Side-chain swaps in a minibinder against GrlR

The target is GrlR, a T3SS negative regulator from Xanthomonas euvesicatoria.

Target sequence: MNGIYSVDFIVSDVSDWGDGIITIYNGLFSGGDRAYTYHGRLSDEGGELKGKVIVRKWSAVTTSVHPGLDNYELDVSGTIVDGQLNFRGAVAGMPDLEIVGHLRTEILI

Starting binder sequence: SNYLFIVSPYEYDDEEIYFVNVIDLDDEEQKVETFIYDYNEDLYVYVSSDGEVIYEEDLEDEEVLELLEIVEELVEEALEELQ

Folding the sequences together gives this model.
Amino acid sequence: MNGIYSVDFIVSDVSDWGDGIITIYNGLFSGGDRAYTYHGRLSDEGGELKGKVIVRKWSAVTTSVHPGLDNYELDVSGTIVDGQLNFRGAVAGMPDLEIVGHLRTEILI
Amino acid sequence: SNYLFIVSPYEYDDEEIYFVNVIDLDDEEQKVETFIYDYNEDLYVYVSSDGEVIYEEDLEDEEVLELLEIVEELVEEALEELQ
């Protein structure tokens, strides 16, 4: 599943949210959007992909999407269905804040 | 060291951004480092494998600066292909 993917996600019950681009290479993933980077590693645990994601704000000119969330970690899990990874993530230190989304293949490597 | 460079263009409205992921293929941990080019600001940003964000003007590590030179060439090539 090495490749470049688009990502779309929603935070908790917010109906309209962000998008970005991610590269996956041998379980590593790295990418970002207009304001943040995502760095992490995925592992296969019994047919489920799991990992930790480090999120950091890289842009000095964009406004924080969530006040107080410029530097955080996510615990993510997901499954691949028909070439699309559907995932959920929990923000470390804010367990009631959930991120839900999917990756869509752009280019396989 | 052998490096893999992966260039991912990202466009949002009038923003044009390039993510360049760099993986040291000879490192057993195969950590990823990221360079970001913000076209509108004409600015490179480095993100270490531990998530530390360092702007181009503050970069001091010679090895990182050598990687940035290669990244700049790759981004220039990508920009020419869009013209």
């Amino acid at each position: 599943m090495n490749g470049i993917y688009s990502v779309d996600f929603i935070v908790s019950d917010v109906s309209d949210w962000g998008d970005g681009i991610i590269t996956i290479y041998n379980g590593l993933f790295s990418g970002g959007d207009r304001a943040y980077t995502y760095h992490g590693r995925l592992s296969d645990e019994g047919g489920e992909l799991k990992g930790k994601v480090i999120v950091r704000k890289w842009s000095a000119v964009t406004t924080s999407v969530h006040p107080g969330l410029d530097n955080y970690e996510l615990d993510v899990s997901g499954t691949i269905v028909d070439g699309q990874l559907n995932f959920r993530g929990a923000v470390a230190g804010m367990p009631d804040l959930e991120i839900v989304g999917h990756l869509r293949t752009e280019i396989l490597i | 060291s052998n490096y893999l460079f992966i260039v991912s263009p990202y466009e949002y409205d009038d923003e044009e951004i390039y993510f360049v992921n760099v993986i040291d293929l000879d490192d057993e941990e195969q950590k990823v480092e990221t360079f970001i080019y913000d076209y509108n600001e004409d600015l490179y940003v480095y993100v270490s494998s531990d998530g530390e964000v360092i702007y181009e003007e503050d970069l001091e590590d010679e090895e990182v600066l050598e990687l940035l030179e290669i990244v700049e060439e790759l981004v220039e090539e990508a920009l020419e292909e869009l013209q």

Every structure and binding outcome here is a prediction from a modelled interface, not a measurement.

Does the binder's V47P variant bind the target less or more avidly than the starting design?

Prediction: Less avidly. Valine in binder strand 4 rests against target H39. Proline instead meets target T37 and makes a backbone hydrogen bond to R56, while binder Y55 loses its bond to target A60. Proline generally suits strands poorly and may distort this one.

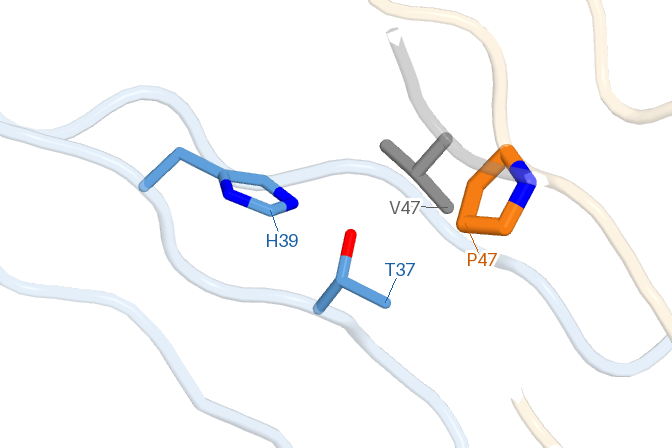
V47P near target T37 and H39, with the old side chain gray, the new one orange and target residues blue. Here and below, any dashes link polar atoms that lie close in one sampled model; the text counts only contacts that most of the models share.

Does I36V compromise recognition of the target?

Prediction: No, recognition improves. Both side chains lie against target W58 from strand 3. Binder Y55 gains packing with target A60, though binder I6 loses target I109 and binder T34 loses its hydrogen bond to target S30. The smaller valine may fit better beside the bulky tryptophan. I36V is carried forward.

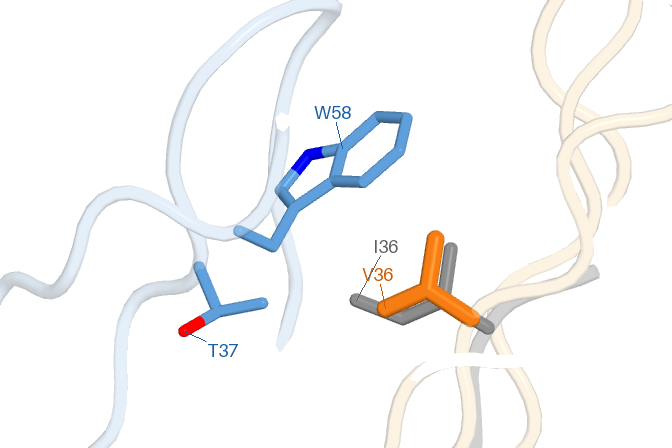
I36V beside target T37 and W58.

Does D50L improve binding, or is it a liability?

Prediction: Neither; it's neutral. Aspartate and leucine in this loop both only graze target R56, which may be why the charge matters little. Binder I6 regains target I109, but the swap is not kept.

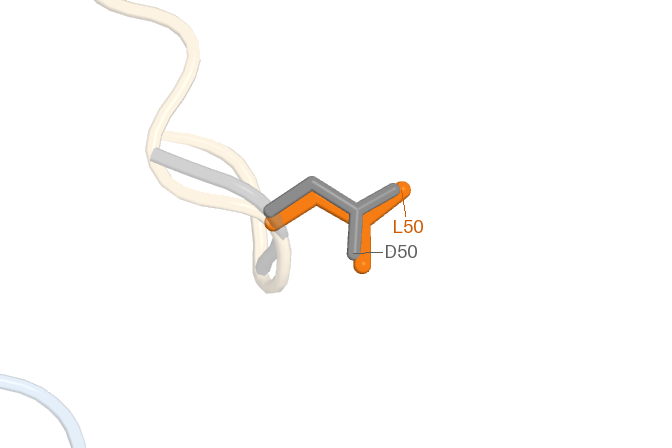
The D50L site on the binder.

Can you tell me whether L4H improves or worsens binding?

Prediction: It worsens it. Histidine in strand 1 sits against target Y25 just as leucine does. It is more polar, but the contacts do not explain the loss.

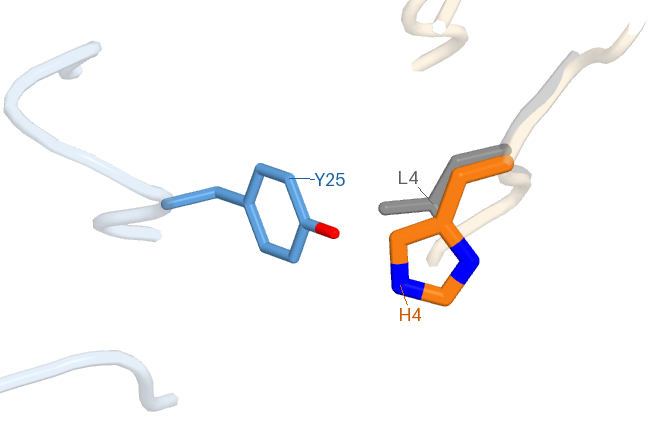
L4H beside target Y25.

Would F19M damage the interface between binder and target?

Prediction: Yes, binding likely suffers greatly. From strand 2, phenylalanine covers target I21, G31, G32 and D33. With methionine, the binder cannot be placed reliably on the target. Glycines leave the backbone exposed, and a flat, rigid ring probably covers that surface much better than a flexible chain.

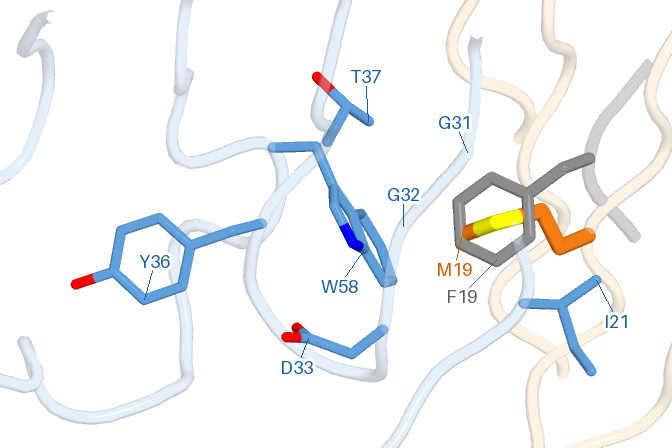
F19M among target I21, G31, G32, D33, Y36, T37 and W58.

Does the L4R variant bind less or more avidly than the best design so far?

Prediction: About equally avidly. Leucine's packing against target Y25 gives way to glancing contact with Y25 and I109, while binder I6 picks up target I109. Close packing at position 4 thus seems dispensable. Leucine stays.

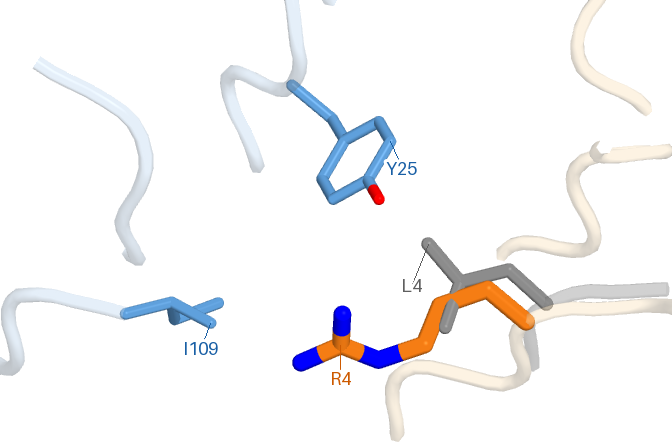
L4R near target Y25 and I109.

Does S48K compromise recognition of the target?

Prediction: No, recognition is essentially unaffected. Either residue in strand 4 only brushes target H39, so the added charge appears to find no partner. Binder V47 gains contact with target T37, but serine stays.

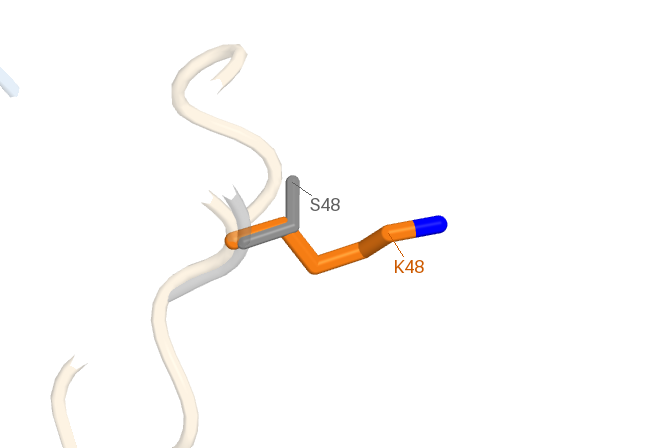
The S48K site on the binder.

Does Y12L improve binding, or is it a liability?

Prediction: It's a liability. Leucine in strand 1 keeps tyrosine's contact with target R34, but binder Y10 loses a hydrogen bond to target D19. That loss may contribute, and an aromatic ring may suit this charged patch better than a purely aliphatic group.

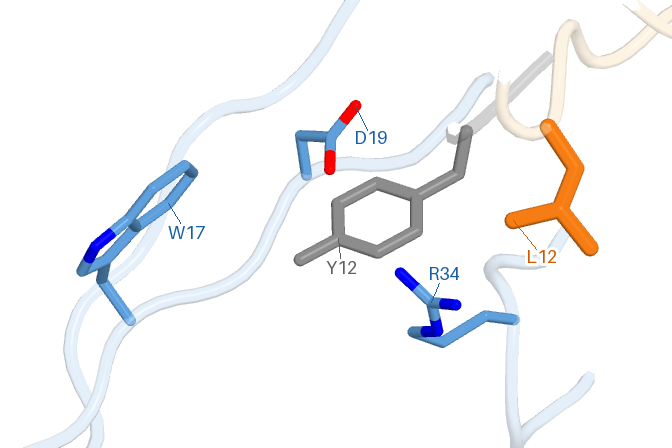
Y12L near target W17, D19 and R34.

Can you tell me whether Y12A together with T34N improves or worsens binding?

Prediction: The pair worsens it. Alanine scarcely reaches target R34, where tyrosine packed. In strand 3, asparagine loses threonine's hydrogen bond to target H39 and only skims T37 and H39. Packing shifts elsewhere too, with binder I23 leaving target Y25 and binder V32 leaving target S30. Neither swap can be blamed alone.

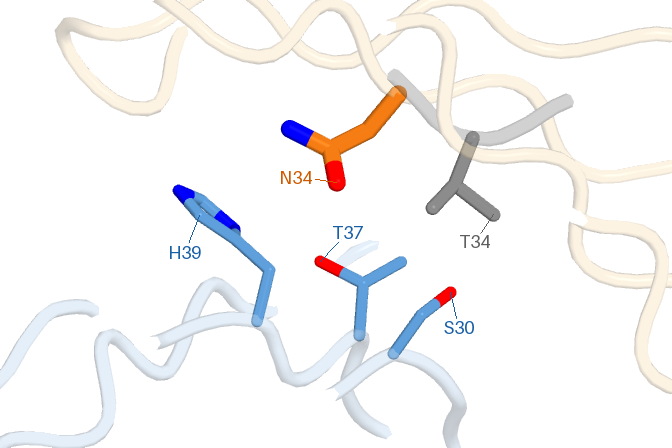
T34N near target S30, T37 and H39.

Would Y12K combined with Q30P damage the interface?

Prediction: No, it likely benefits binding. Lysine trades tyrosine's packing against target R34 for a salt bridge with target D19. Loop residue 30, formerly just grazing target L28 and R41, now makes a backbone hydrogen bond to R41 as binder E29 loses its own. Binder Y10 gives up its bond to the target D19 backbone and its contact with D33. Charge pairing, a stiffer loop or both could explain the gain. Both swaps are carried forward.

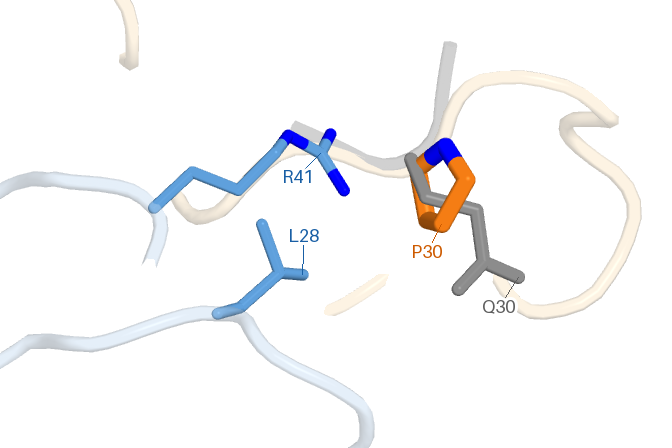
Q30P near target L28 and R41.

Does the L43Q variant bind less or more avidly than the best design so far?

Prediction: Less avidly. Neither residue at this strand 4 position touches the target consistently, so the effect is probably indirect, perhaps through the binder's own packing. Binder Y55 loses its hold on target A60 and binder V32 leaves target L28, while new contacts with target Y25, W58 and V61 do not compensate.

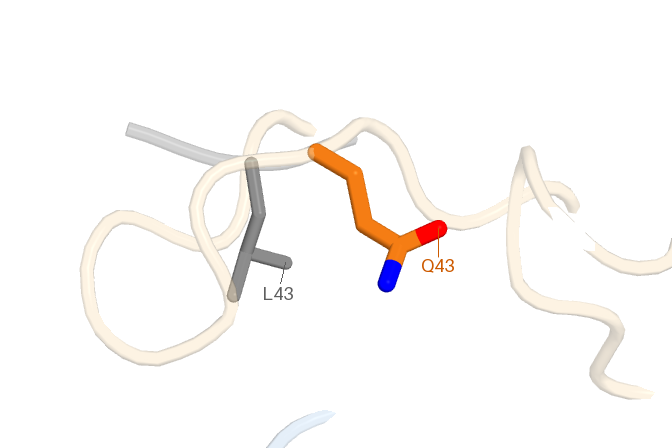
The L43Q site on the binder.

Does S49A compromise recognition of the target?

Prediction: No, recognition is about the same. Serine and alanine in this loop both lie at the fringe of target I54, suggesting that the hydroxyl adds little. The swap is not kept.

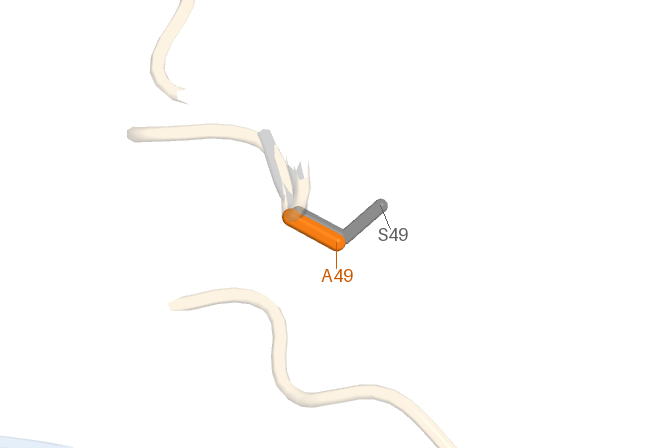
The S49A site on the binder.

Does S8Q with E33L improve binding, or is the pair a liability?

Prediction: It's a liability. Serine in strand 1 touches target I21 and hydrogen-bonds to T23, whereas glutamine lies against target I4 and I21 without that bond. In strand 3, leucine loses glutamate's faint contact with target H39. Binder Y10 regains its bond to the target D19 backbone. The missing serine bond is a plausible cause, but the swaps are not tested separately.

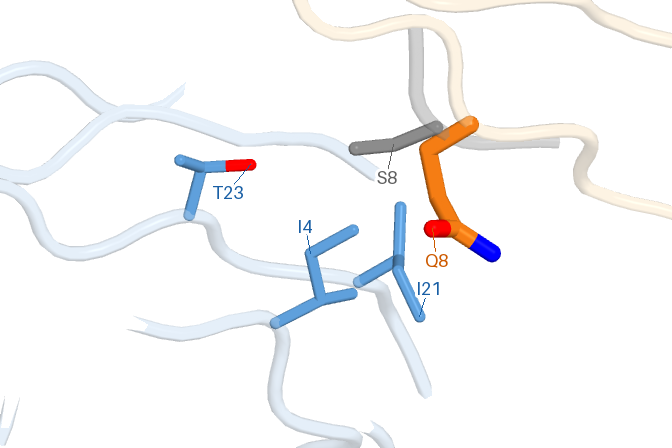
S8Q near target I4, I21 and T23.

Can you tell me whether I17V improves or worsens binding?

Prediction: Neither; it looks neutral. Isoleucine in strand 2 spans target R34 and W58, and the shorter valine reaches only W58. This contact with R34 appears expendable, though isoleucine stays.

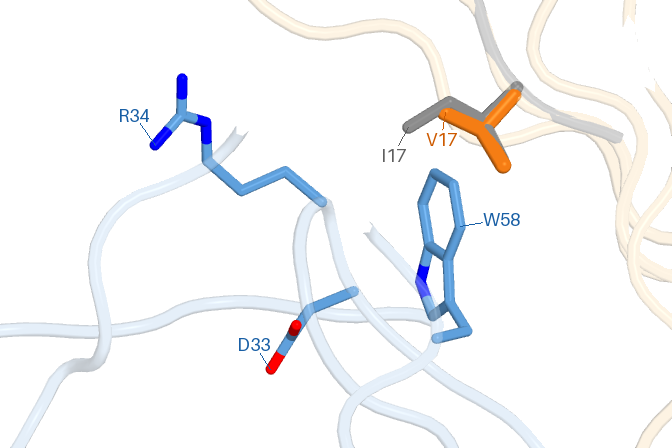
I17V near target D33, R34 and W58.

Would I23V damage the interface?

Prediction: No, binding likely holds. Valine in strand 2 keeps isoleucine's contact with target Y25 but loses L28, while binder N21 gains packing against target S30. A smaller hydrophobic group seems sufficient, but it is not adopted.

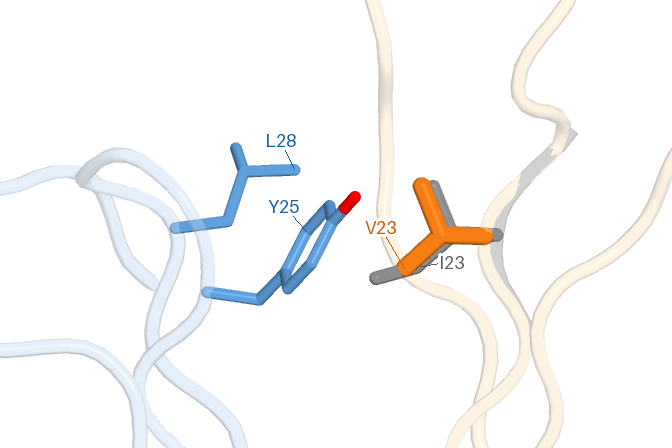
I23V beside target Y25 and L28.

Does the N21T variant bind less or more avidly than the best design so far?

Prediction: More avidly. Asparagine in strand 2 hydrogen-bonds to target T23 and S30. Threonine keeps the S30 bond and nestles against T23, probably helped by having both a hydroxyl and a methyl group. Binder Y10 recovers its bond to the target D19 backbone and binder F19 gains target T37, although binder V32 leaves target L28 and S30. N21T is carried forward.

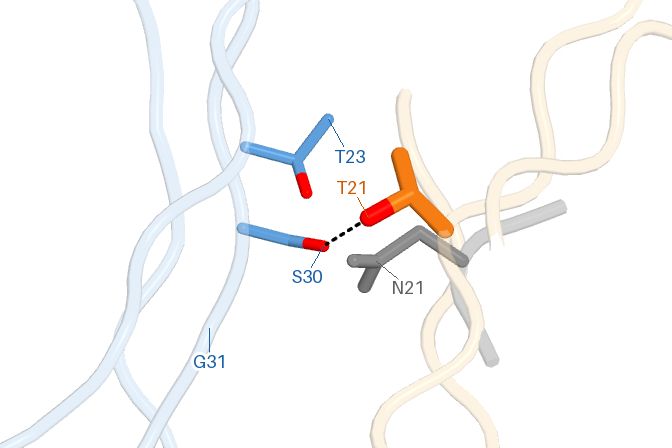
N21T near target T23, S30 and G31.

Does T21I compromise recognition of the target?

Prediction: Yes, recognition is compromised. Isoleucine touches target T23 and S30 but cannot make threonine's hydrogen bond to S30. Among other shifts, binder S48 loses its backbone bond to target H39. Both side chains are branched and favor strands, so the loss probably reflects the missing polar group or the added bulk. Threonine stays.

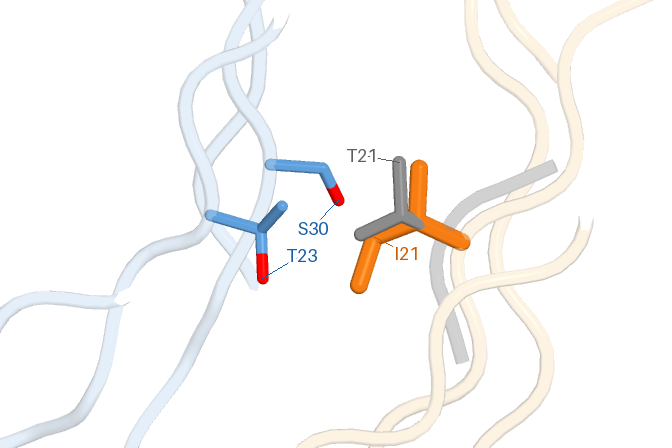
T21I beside target T23 and S30.

The best design overall carries Y12K, N21T, Q30P and I36V. It is predicted to bind far better than the starting design, and its interface is modelled with confidence.

Final binder sequence: SNYLFIVSPYEKDDEEIYFVTVIDLDDEEPKVETFVYDYNEDLYVYVSSDGEVIYEEDLEDEEVLELLEIVEELVEEALEELQ

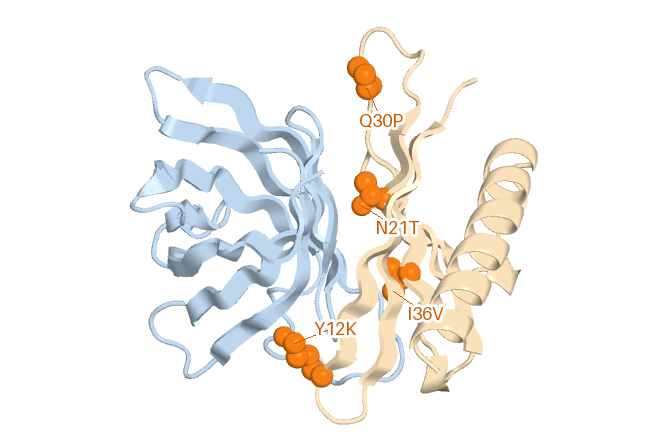
The final complex, with the target pale blue, the binder pale orange and side chains that differ from the start as orange spheres.

The predictions favor a binder whose strands combine hydrophobic packing with small hydrogen-bonding side chains. The clearest need is phenylalanine at binder position 19, over target I21 and G31 to D33. They also favor threonine at 21, bonding to target S30, and valine at 36, against target W58. Lysine at 12, pairing with target D19, and proline at 30, bonding through its backbone to target R41, are supported only together. Binder S8, Y10, E15 and Y55 add modelled polar links to the target, though none is tested alone.

Binder positions 17 and 23 tolerate valine, and 48 to 50 accept the swaps tried without predicted gain. The predictions argue against methionine at 19 above all, and also against isoleucine at 21, leucine at 12, histidine at 4, proline in the strand at 47, and glutamine at 43, even though that position has no steady contact with the target.